# Side-chain choices in a minibinder for a bacterial BFN domain protein

The target is a bacterial BFN domain-containing protein. The site spans several strands, neighbouring loops and helices near the end of the chain.

Target sequence: MIEMNLGGLGFDPKNMSPIILLKDEEERNFLPIWIGMFEAAAIAMELQDFKPPRPMTHDLLVKTIETLNGKIKKIIINEIVENTFYAVIEIETPAKKIIKIDSRPSDAVAVSVRVKAPIFVNESVMMKAKMVNAEKDEEETKNFKDFIDDINPEDFQKYIDKH

Starting binder, 79 residues: GEKVKNEAFKIGAKALFFVLKVLGKTPDDIDITVYVFLEPADKETNTYVYIFEVKLKDTGIPYTILVGVEDKSEAALNQ

The two are predicted to dock like this:
Amino acid sequence: MIEMNLGGLGFDPKNMSPIILLKDEEERNFLPIWIGMFEAAAIAMELQDFKPPRPMTHDLLVKTIETLNGKIKKIIINEIVENTFYAVIEIETPAKKIIKIDSRPSDAVAVSVRVKAPIFVNESVMMKAKMVNAEKDEEETKNFKDFIDDINPEDFQKYIDKH
Amino acid sequence: GEKVKNEAFKIGAKALFFVLKVLGKTPDDIDITVYVFLEPADKETNTYVYIFEVKLKDTGIPYTILVGVEDKSEAALNQ
């Protein structure tokens, strides 16, 4: 299995669908995963260090595990079946045994960001998920910067208001 | 092609300016990196995926905008 980092929380602007983007250490292999809005919000709140007045679902989940003296060790995105991603949360018990809890990737990542647990992806998922080797495109980066610089300040508000 | 890039850039710019407004930032406050790849075609269309990575200069916090654009005209010619 391959260790990956959360490269960001984002969205597909065509339908505003939330995504998580996982990247390997070399930032060459990307795994985008479309997720639900509630789970995206849970991830976003933690990344922005927003503290709601009451514990949200993922805060409660972590607290429950920790109150029972479990330690969240890692999460693994372990399988893809018919375009559905599966994950496990690995928990070490007080008896030093490893329990694997089935989870959606979105919930597993929401837990991972809260406890800073490492994220892994099985190689079988990487092969099936149509990940491609992608590198920084310096020409397209420059082209996009030039495109942004050509948008005048008055047009900036048009881009915002249409959403 | 050029049509695909222009569409991706327009959608990406809209999303970028929305993110900047929410964060209270300007383009000068961020680093932008573009990644482009072609999703392998197992059907009659090619999908180009543009990833706009947006990092705040002061914190390094990353935001991602992902834009997929289909190019049916190129896929038809390649069949």
């Amino acid at each position: 299995m391959i260790e990956m980092n959360l490269g960001g929380l984002g969205f597909d602007p065509k339908n505003m669908s939330p995504i998580i983007l996982l990247k390997d250490e070399e930032e060459r292999n990307f795994l985008p995963i479309w997720i639900g809005m509630f789970e995206a919000a849970a991830i976003a709140m933690e990344l922005q260090d927003f503290k709601p007045p009451r514990p949200m679902t993922h805060d409660l989940l972590v607290k429950t595990i920790e109150t029972l003296n479990g330690k969240i060790k890692k999460i693994i995105i372990n399988e893809i079946v018919e375009n559905t991603f599966y994950a496990v949360i690995e928990i070490e018990t007080p008896a030093k045994k490893i329990i694997k809890i089935d989870s959606r990737p979105s919930d597993a990542v929401a837990v991972s960001v809260r406890v800073k647990a490492p994220i892994f992806v099985n190689e079988s998922v990487m092969m099936k998920a149509k990940m491609v080797n992608a590198e920084k495109d310096e020409e397209e980066t420059k082209n996009f910067k030039d495109f942004i610089d050509d948008i005048n300040p008055e047009d900036f508000q048009k881009y915002i208001d249409k959403h | 092609g050029e049509k695909v890039k222009n569409e991706a850039f327009k959608i990406g710019a809209k999303a970028l300016f929305f993110v900047l407004k929410v964060l209270g930032k300007t383009p000068d406050d961020i680093d932008i990196t573009v990644y482009v790849f072609l999703e392998p075609a197992d059907k009659e269309t090619n999908t180009y995926v543009y990833i706009f990575e947006v990092k705040l200069k002061d914190t390094g916090i990353p935001y991602t905008i992902l834009v997929g654009v289909e190019d049916k005209s190129e896929a038809a010619l390649n069949q």

All structures and binding effects here are computed, not measured, and may be mistaken. Each mutation is made in the binder's parent sequence, meaning the best design so far.

## 1. Thr64 to isoleucine

Does isoleucine in place of Thr64 raise, lower or preserve binding?

Prediction: Raises it greatly, and this mutant becomes the parent sequence.

On the binder's third strand, threonine touches target Leu21. Isoleucine keeps that contact, reaches target Gly8 and forms backbone hydrogen bonds with target Leu9 and Phe11. Binder Pro62 also bonds to that leucine's backbone. A fully nonpolar side chain probably sits better here, helping the strands pair.

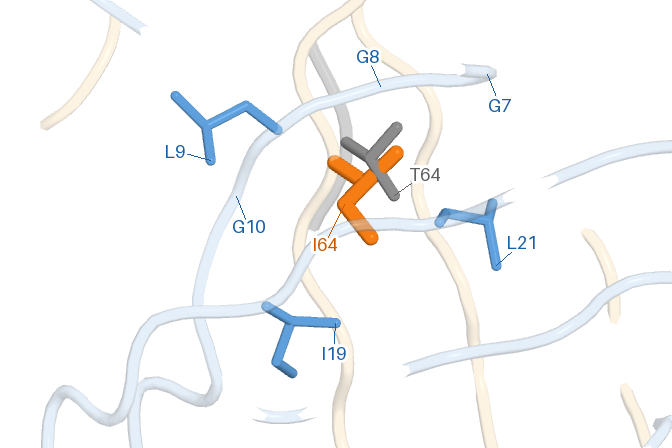
Isoleucine (orange) in place of Thr64 (gray), with target residues including Gly8, Leu9 and Leu21 in blue. Each close-up shows one of several predicted models, with close polar atoms joined by dashes; a bond that most other predictions lack is treated as absent in the text.

## 2. Pro27 to leucine

Is the mutant with leucine in place of Pro27 the better binder?

Prediction: No, comparable, so proline stays.

This loop proline has no consistent partner, whereas leucine reaches target Ile148. The added hydrophobic contact seems to count for little.

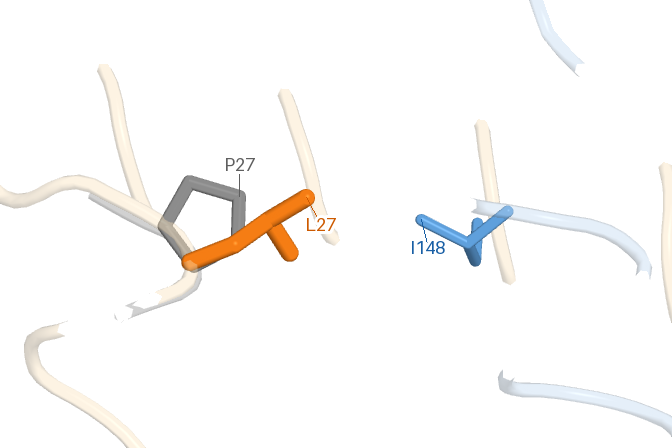
Leucine in place of Pro27, with target Ile148.

## 3. Ile51 to tryptophan

Does tryptophan in place of Ile51 improve binding?

Prediction: No, binding stays about the same, and isoleucine remains.

From the second strand, isoleucine meets target Leu21, while tryptophan also covers target Phe30, Val132 and Ala134. Binder Val36 gains a backbone hydrogen bond to target Glu135, but binder Glu53 loses its salt bridge to target Lys23. Gains and losses may cancel.

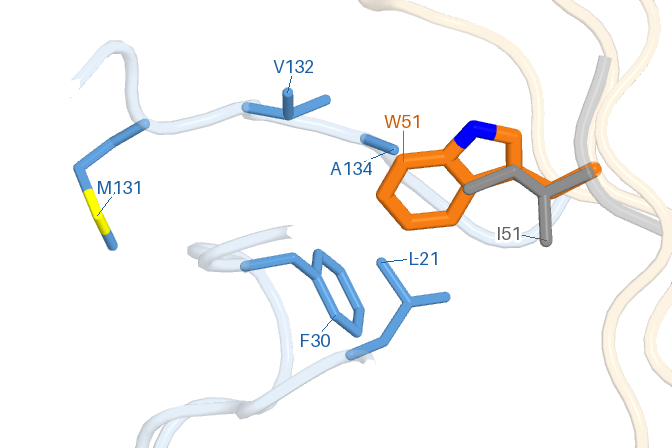
Tryptophan in place of Ile51, with target Leu21, Phe30, Val132 and Ala134.

## 4. Tyr35 to isoleucine

What's the likely effect of isoleucine in place of Tyr35?

Prediction: Likely a loss in binding, so tyrosine stays.

Both side chains lie against target Phe30 and Lys136 from the first strand. With the partners unchanged, the contacts do not explain the loss.

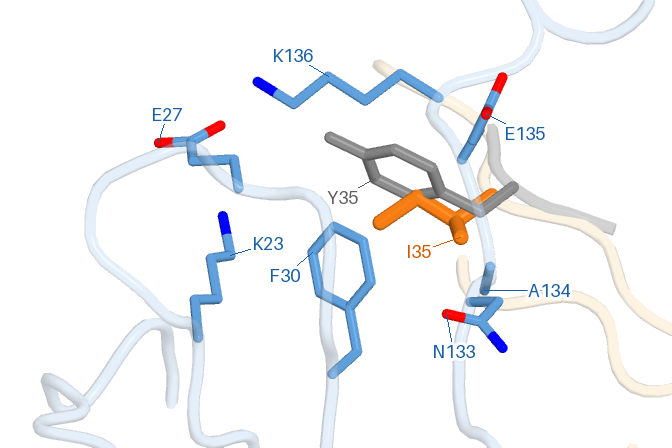
Isoleucine in place of Tyr35, with target Glu27, Phe30 and Lys136.

## 5. Val34 to alanine

What's the call on alanine in place of Val34: keep, cut or indifferent?

Prediction: Cut; binding worsens sharply.

This first-strand valine nestles against target Glu140, Thr141 and Phe144, its backbone hydrogen-bonded to the threonine. Alanine only grazes that threonine, and the binder shifts. Binder Ala13 and Ala15 leave target Phe144 and Phe11 respectively, while new contacts form elsewhere. Valine's branched bulk probably helps seat the whole binder.

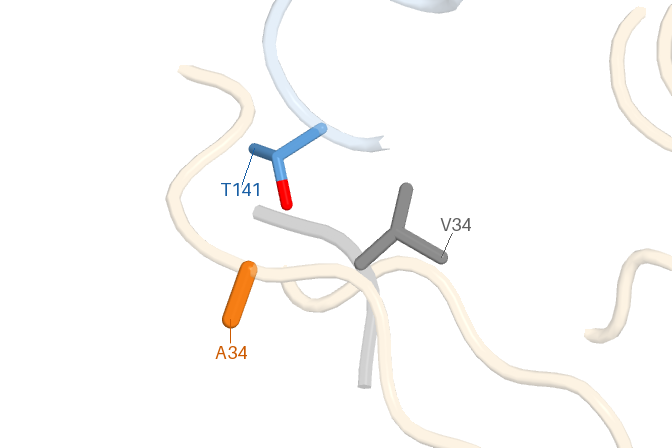
Alanine in place of Val34 near target Thr141, with the old binder overlaid on the new pose.

## 6. Tyr35 to valine

Does valine in place of Tyr35 raise, lower or preserve binding?

Prediction: Lowers it, leaving the parent sequence unchanged.

Valine keeps target Lys136 but trades target Phe30 for Ala134 and Glu135. Isoleucine retains the phenylalanine contact and also fares worse, so that trade cannot be the whole reason. In this parent sequence, a broad ring may fit better than a short, branched side chain.

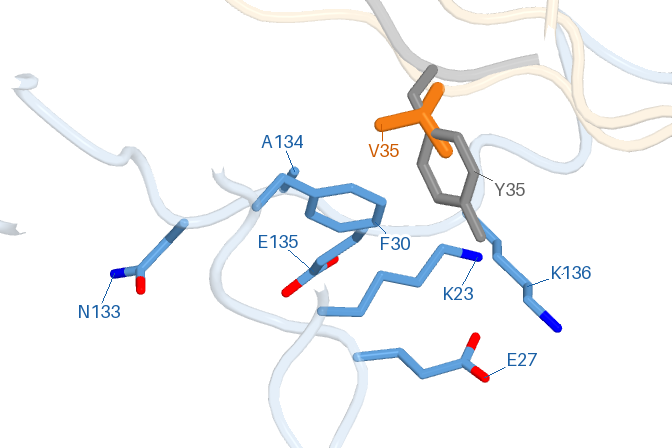
Valine in place of Tyr35, with target Phe30, Ala134, Glu135 and Lys136.

## 7. Val19 to leucine

Is the mutant with leucine in place of Val19 the better binder?

Prediction: Yes, better, and leucine is carried forward.

Both residues touch target Phe11 from the binder's first helix, but the longer leucine may meet the ring more snugly. Binder Val49 also gains contact with target Met131.

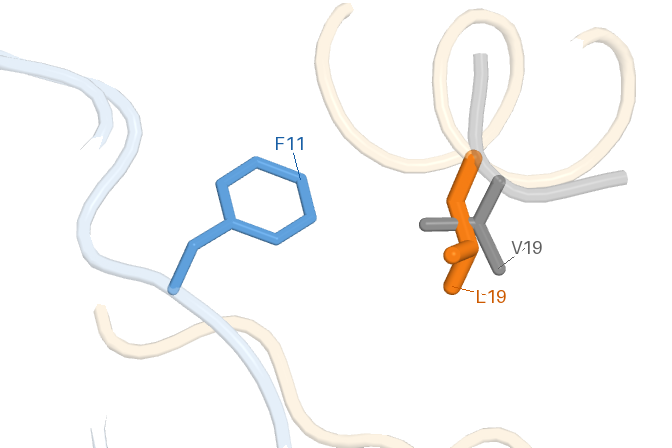
Leucine in place of Val19, with target Phe11.

## 8. Leu66 to isoleucine

Does isoleucine in place of Leu66 improve binding?

Prediction: No, it binds worse, so leucine stays.

On the third strand, leucine fits against target Ile19, Pro32 and Trp34. Isoleucine preserves the backbone hydrogen bond to target Phe11 but loses the proline and tryptophan contacts, and binder Phe37 and Ile64 lose some packing too. Branching nearer the backbone apparently gives a poorer fit despite equal size.

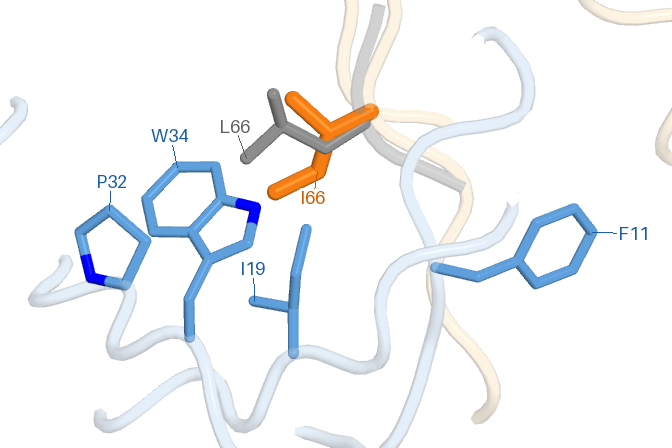
Isoleucine in place of Leu66, with target Phe11, Ile19, Pro32 and Trp34.

## 9. Phe37 to proline

What's the likely effect of proline in place of Phe37?

Prediction: Likely a large gain in binding, and proline joins the parent sequence.

At the end of the first strand, phenylalanine contacts target Phe30, Met131, Val132 and Asn133. Proline merely brushes target Asn133 and Ala134. Elsewhere, target Glu140 gains a salt bridge with binder Lys5 and contact with binder Phe9, while the bridge from binder Glu53 to target Lys23 disappears. Local packing does not explain the gain; proline may favor a backbone shape that seats the binder better.

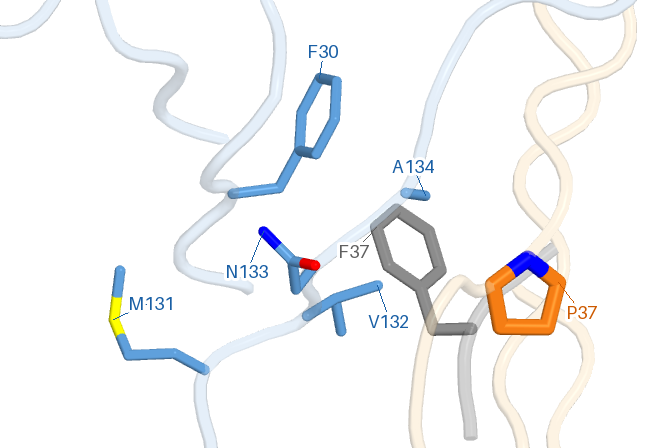
Proline in place of Phe37, with target Phe30 and Met131 through Ala134.

## 10. Phe52 to aspartate

Aspartate in place of Phe52: keep, cut or indifferent?

Prediction: Cut; binding worsens.

This second-strand ring rests against target Phe144, which aspartate hardly reaches. Binder Val67 loses target Pro13, though binder Pro27 picks up target Ile148. A short, charged side chain probably suits this oily patch poorly.

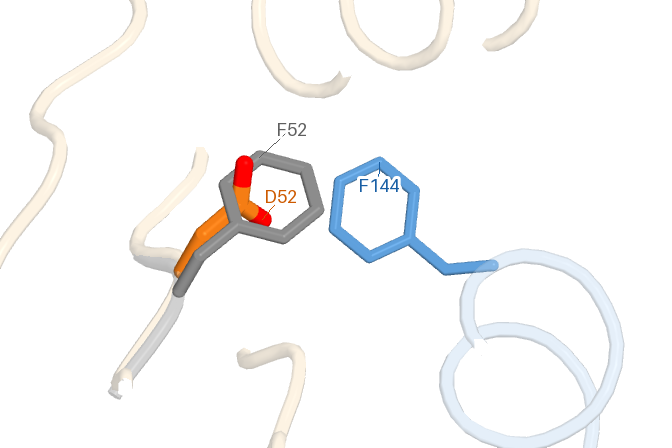
Aspartate in place of Phe52, with target Phe144.

## 11. Val49 to isoleucine

Does isoleucine in place of Val49 raise, lower or preserve binding?

Prediction: Preserves it, and valine stays.

Either residue touches target Val132 from the second strand. With isoleucine, binder Ile51 loses that same partner, so the extra carbon may simply redistribute the packing.

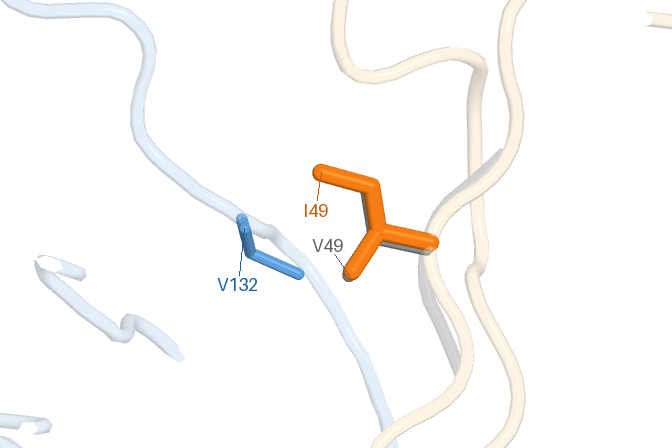
Isoleucine in place of Val49, with target Val132.

## 12. Leu38 to threonine

Is the mutant with threonine in place of Leu38 the better binder?

Prediction: No, comparable, so leucine remains.

Both loop residues make a backbone hydrogen bond with target Asn133 and touch target Ala134 and Glu135. Threonine and binder Glu39 add hydrogen bonds to the asparagine, while binder Asp42 loses packing against target Lys130. The new bonds may only replace bonds to water.

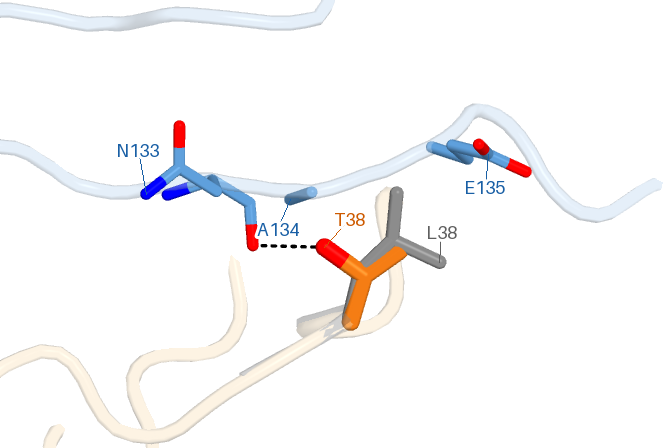
Threonine in place of Leu38, with target Asn133, Ala134 and Glu135.

## 13. Lys14 to isoleucine

Does isoleucine in place of Lys14 improve binding?

Prediction: No, binding is about the same, and lysine stays.

From the first helix, lysine lies along target Tyr159 and His163. Isoleucine keeps only the tyrosine, suggesting that neither the charge nor the histidine contact is essential.

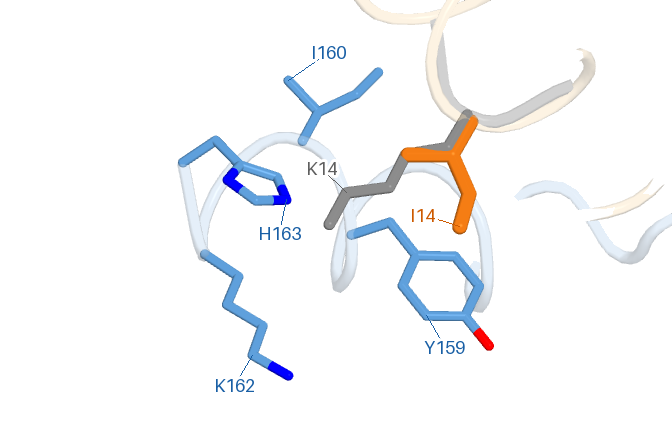
Isoleucine in place of Lys14, with target Tyr159 and His163.

## 14. Lys14 to valine

What's the likely effect of valine in place of Lys14?

Prediction: Likely no real change, so the parent sequence stands.

Valine gives up target Tyr159 and only skims target His163. Together with the isoleucine mutant, this suggests the position contributes little.

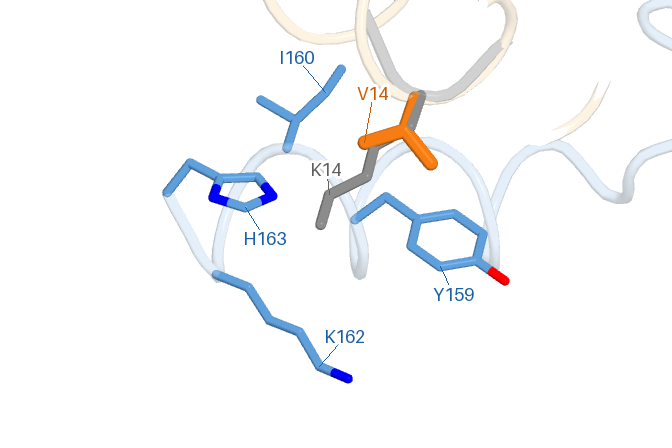
Valine in place of Lys14, with target Tyr159 and His163.

## 15. Phe52 to isoleucine

Isoleucine in place of Phe52: keep, cut or indifferent?

Prediction: Indifferent; binding is flat, and phenylalanine stays.

Isoleucine maintains the contact with target Phe144, although binder Val67 loses target Pro13. A large aliphatic side chain can apparently stand in for the ring.

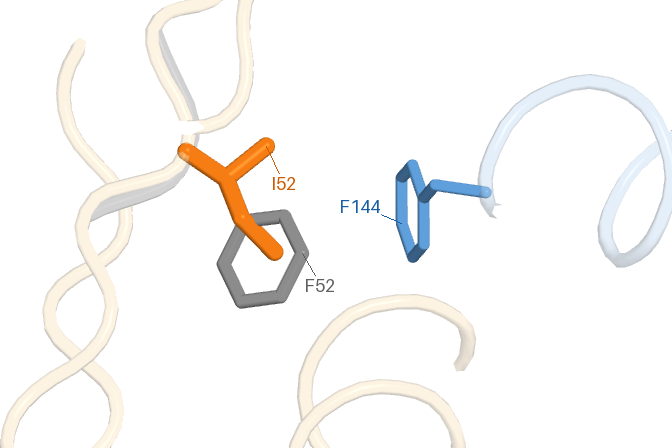
Isoleucine in place of Phe52, with target Phe144.

## 16. Phe52 to valine

Does valine in place of Phe52 raise, lower or preserve binding?

Prediction: Lowers it, and the mutation is dropped.

Valine still reaches target Phe144, but binder Ala13 no longer does. Binder Val67 again loses target Pro13, as it does without penalty in the isoleucine mutant. The results at this position suggest a need for sufficient hydrophobic bulk.

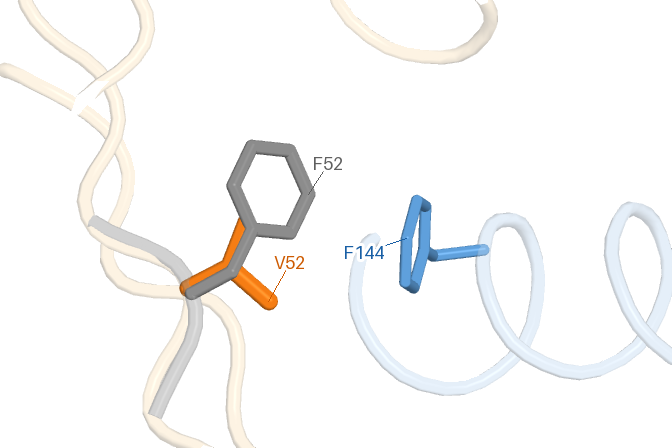
Valine in place of Phe52, with target Phe144.

## 17. Tyr35 to isoleucine

With Leu19 and Pro37 now in the parent sequence, does isoleucine in place of Tyr35 give the better binder?

Prediction: No, a comparable one, so tyrosine stays.

Tyrosine now hydrogen-bonds to target Glu27 and touches target Phe30, Glu135 and Lys136. Isoleucine loses the bond, keeps the rest and adds target Ala134, while binder Ile51 loses target Val132. The same mutation is unfavorable in mutant 4, so its cost seems to depend on context, perhaps the nearby proline.

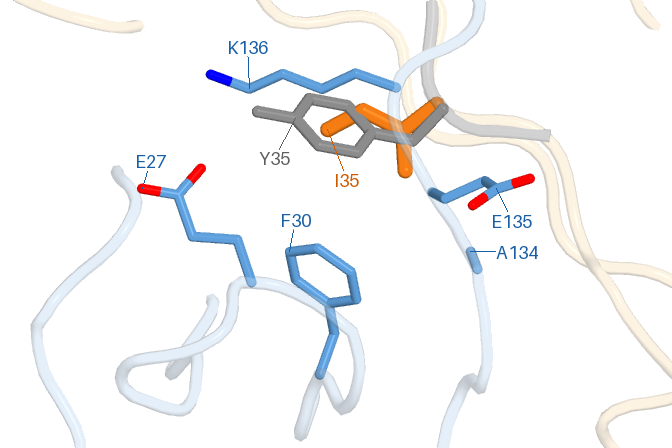
Isoleucine in place of Tyr35, with target Glu27, Phe30 and Ala134 through Lys136.

## What does this target want from a binder?

The best design is mutant 9, with isoleucine in place of Thr64, leucine in place of Val19 and proline in place of Phe37. It is predicted to bind far better than the start.

Final sequence: GEKVKNEAFKIGAKALFFLLKVLGKTPDDIDITVYVPLEPADKETNTYVYIFEVKLKDTGIPYIILVGVEDKSEAALNQ

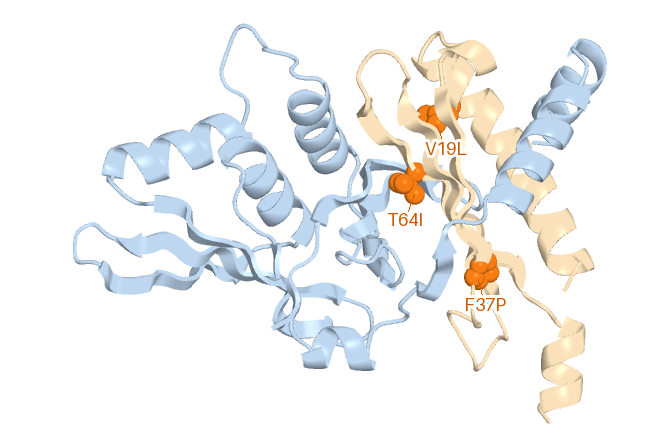
The final complex, with the target pale blue, the binder pale orange and side chains that differ from the start as orange spheres.

The predictions favor backbone pairing supported by well-fitted hydrophobic side chains. Binder Ile64 and Leu66 pair with the target strand carrying Leu9 and Phe11, with binder Leu19 covering the latter's ring. Binder Val34 and a large hydrophobic residue at position 52, phenylalanine or isoleucine, meet target Phe144. Proline is preferred to phenylalanine at binder position 37, and tyrosine is the safest choice tested at 35.

They disfavor shrinking binder Val34 to alanine, putting isoleucine at 66, or using valine or aspartate at 52. The mutations tried at binder positions 14, 27, 38, 49 and 51 leave predicted binding about level, even where they add contacts.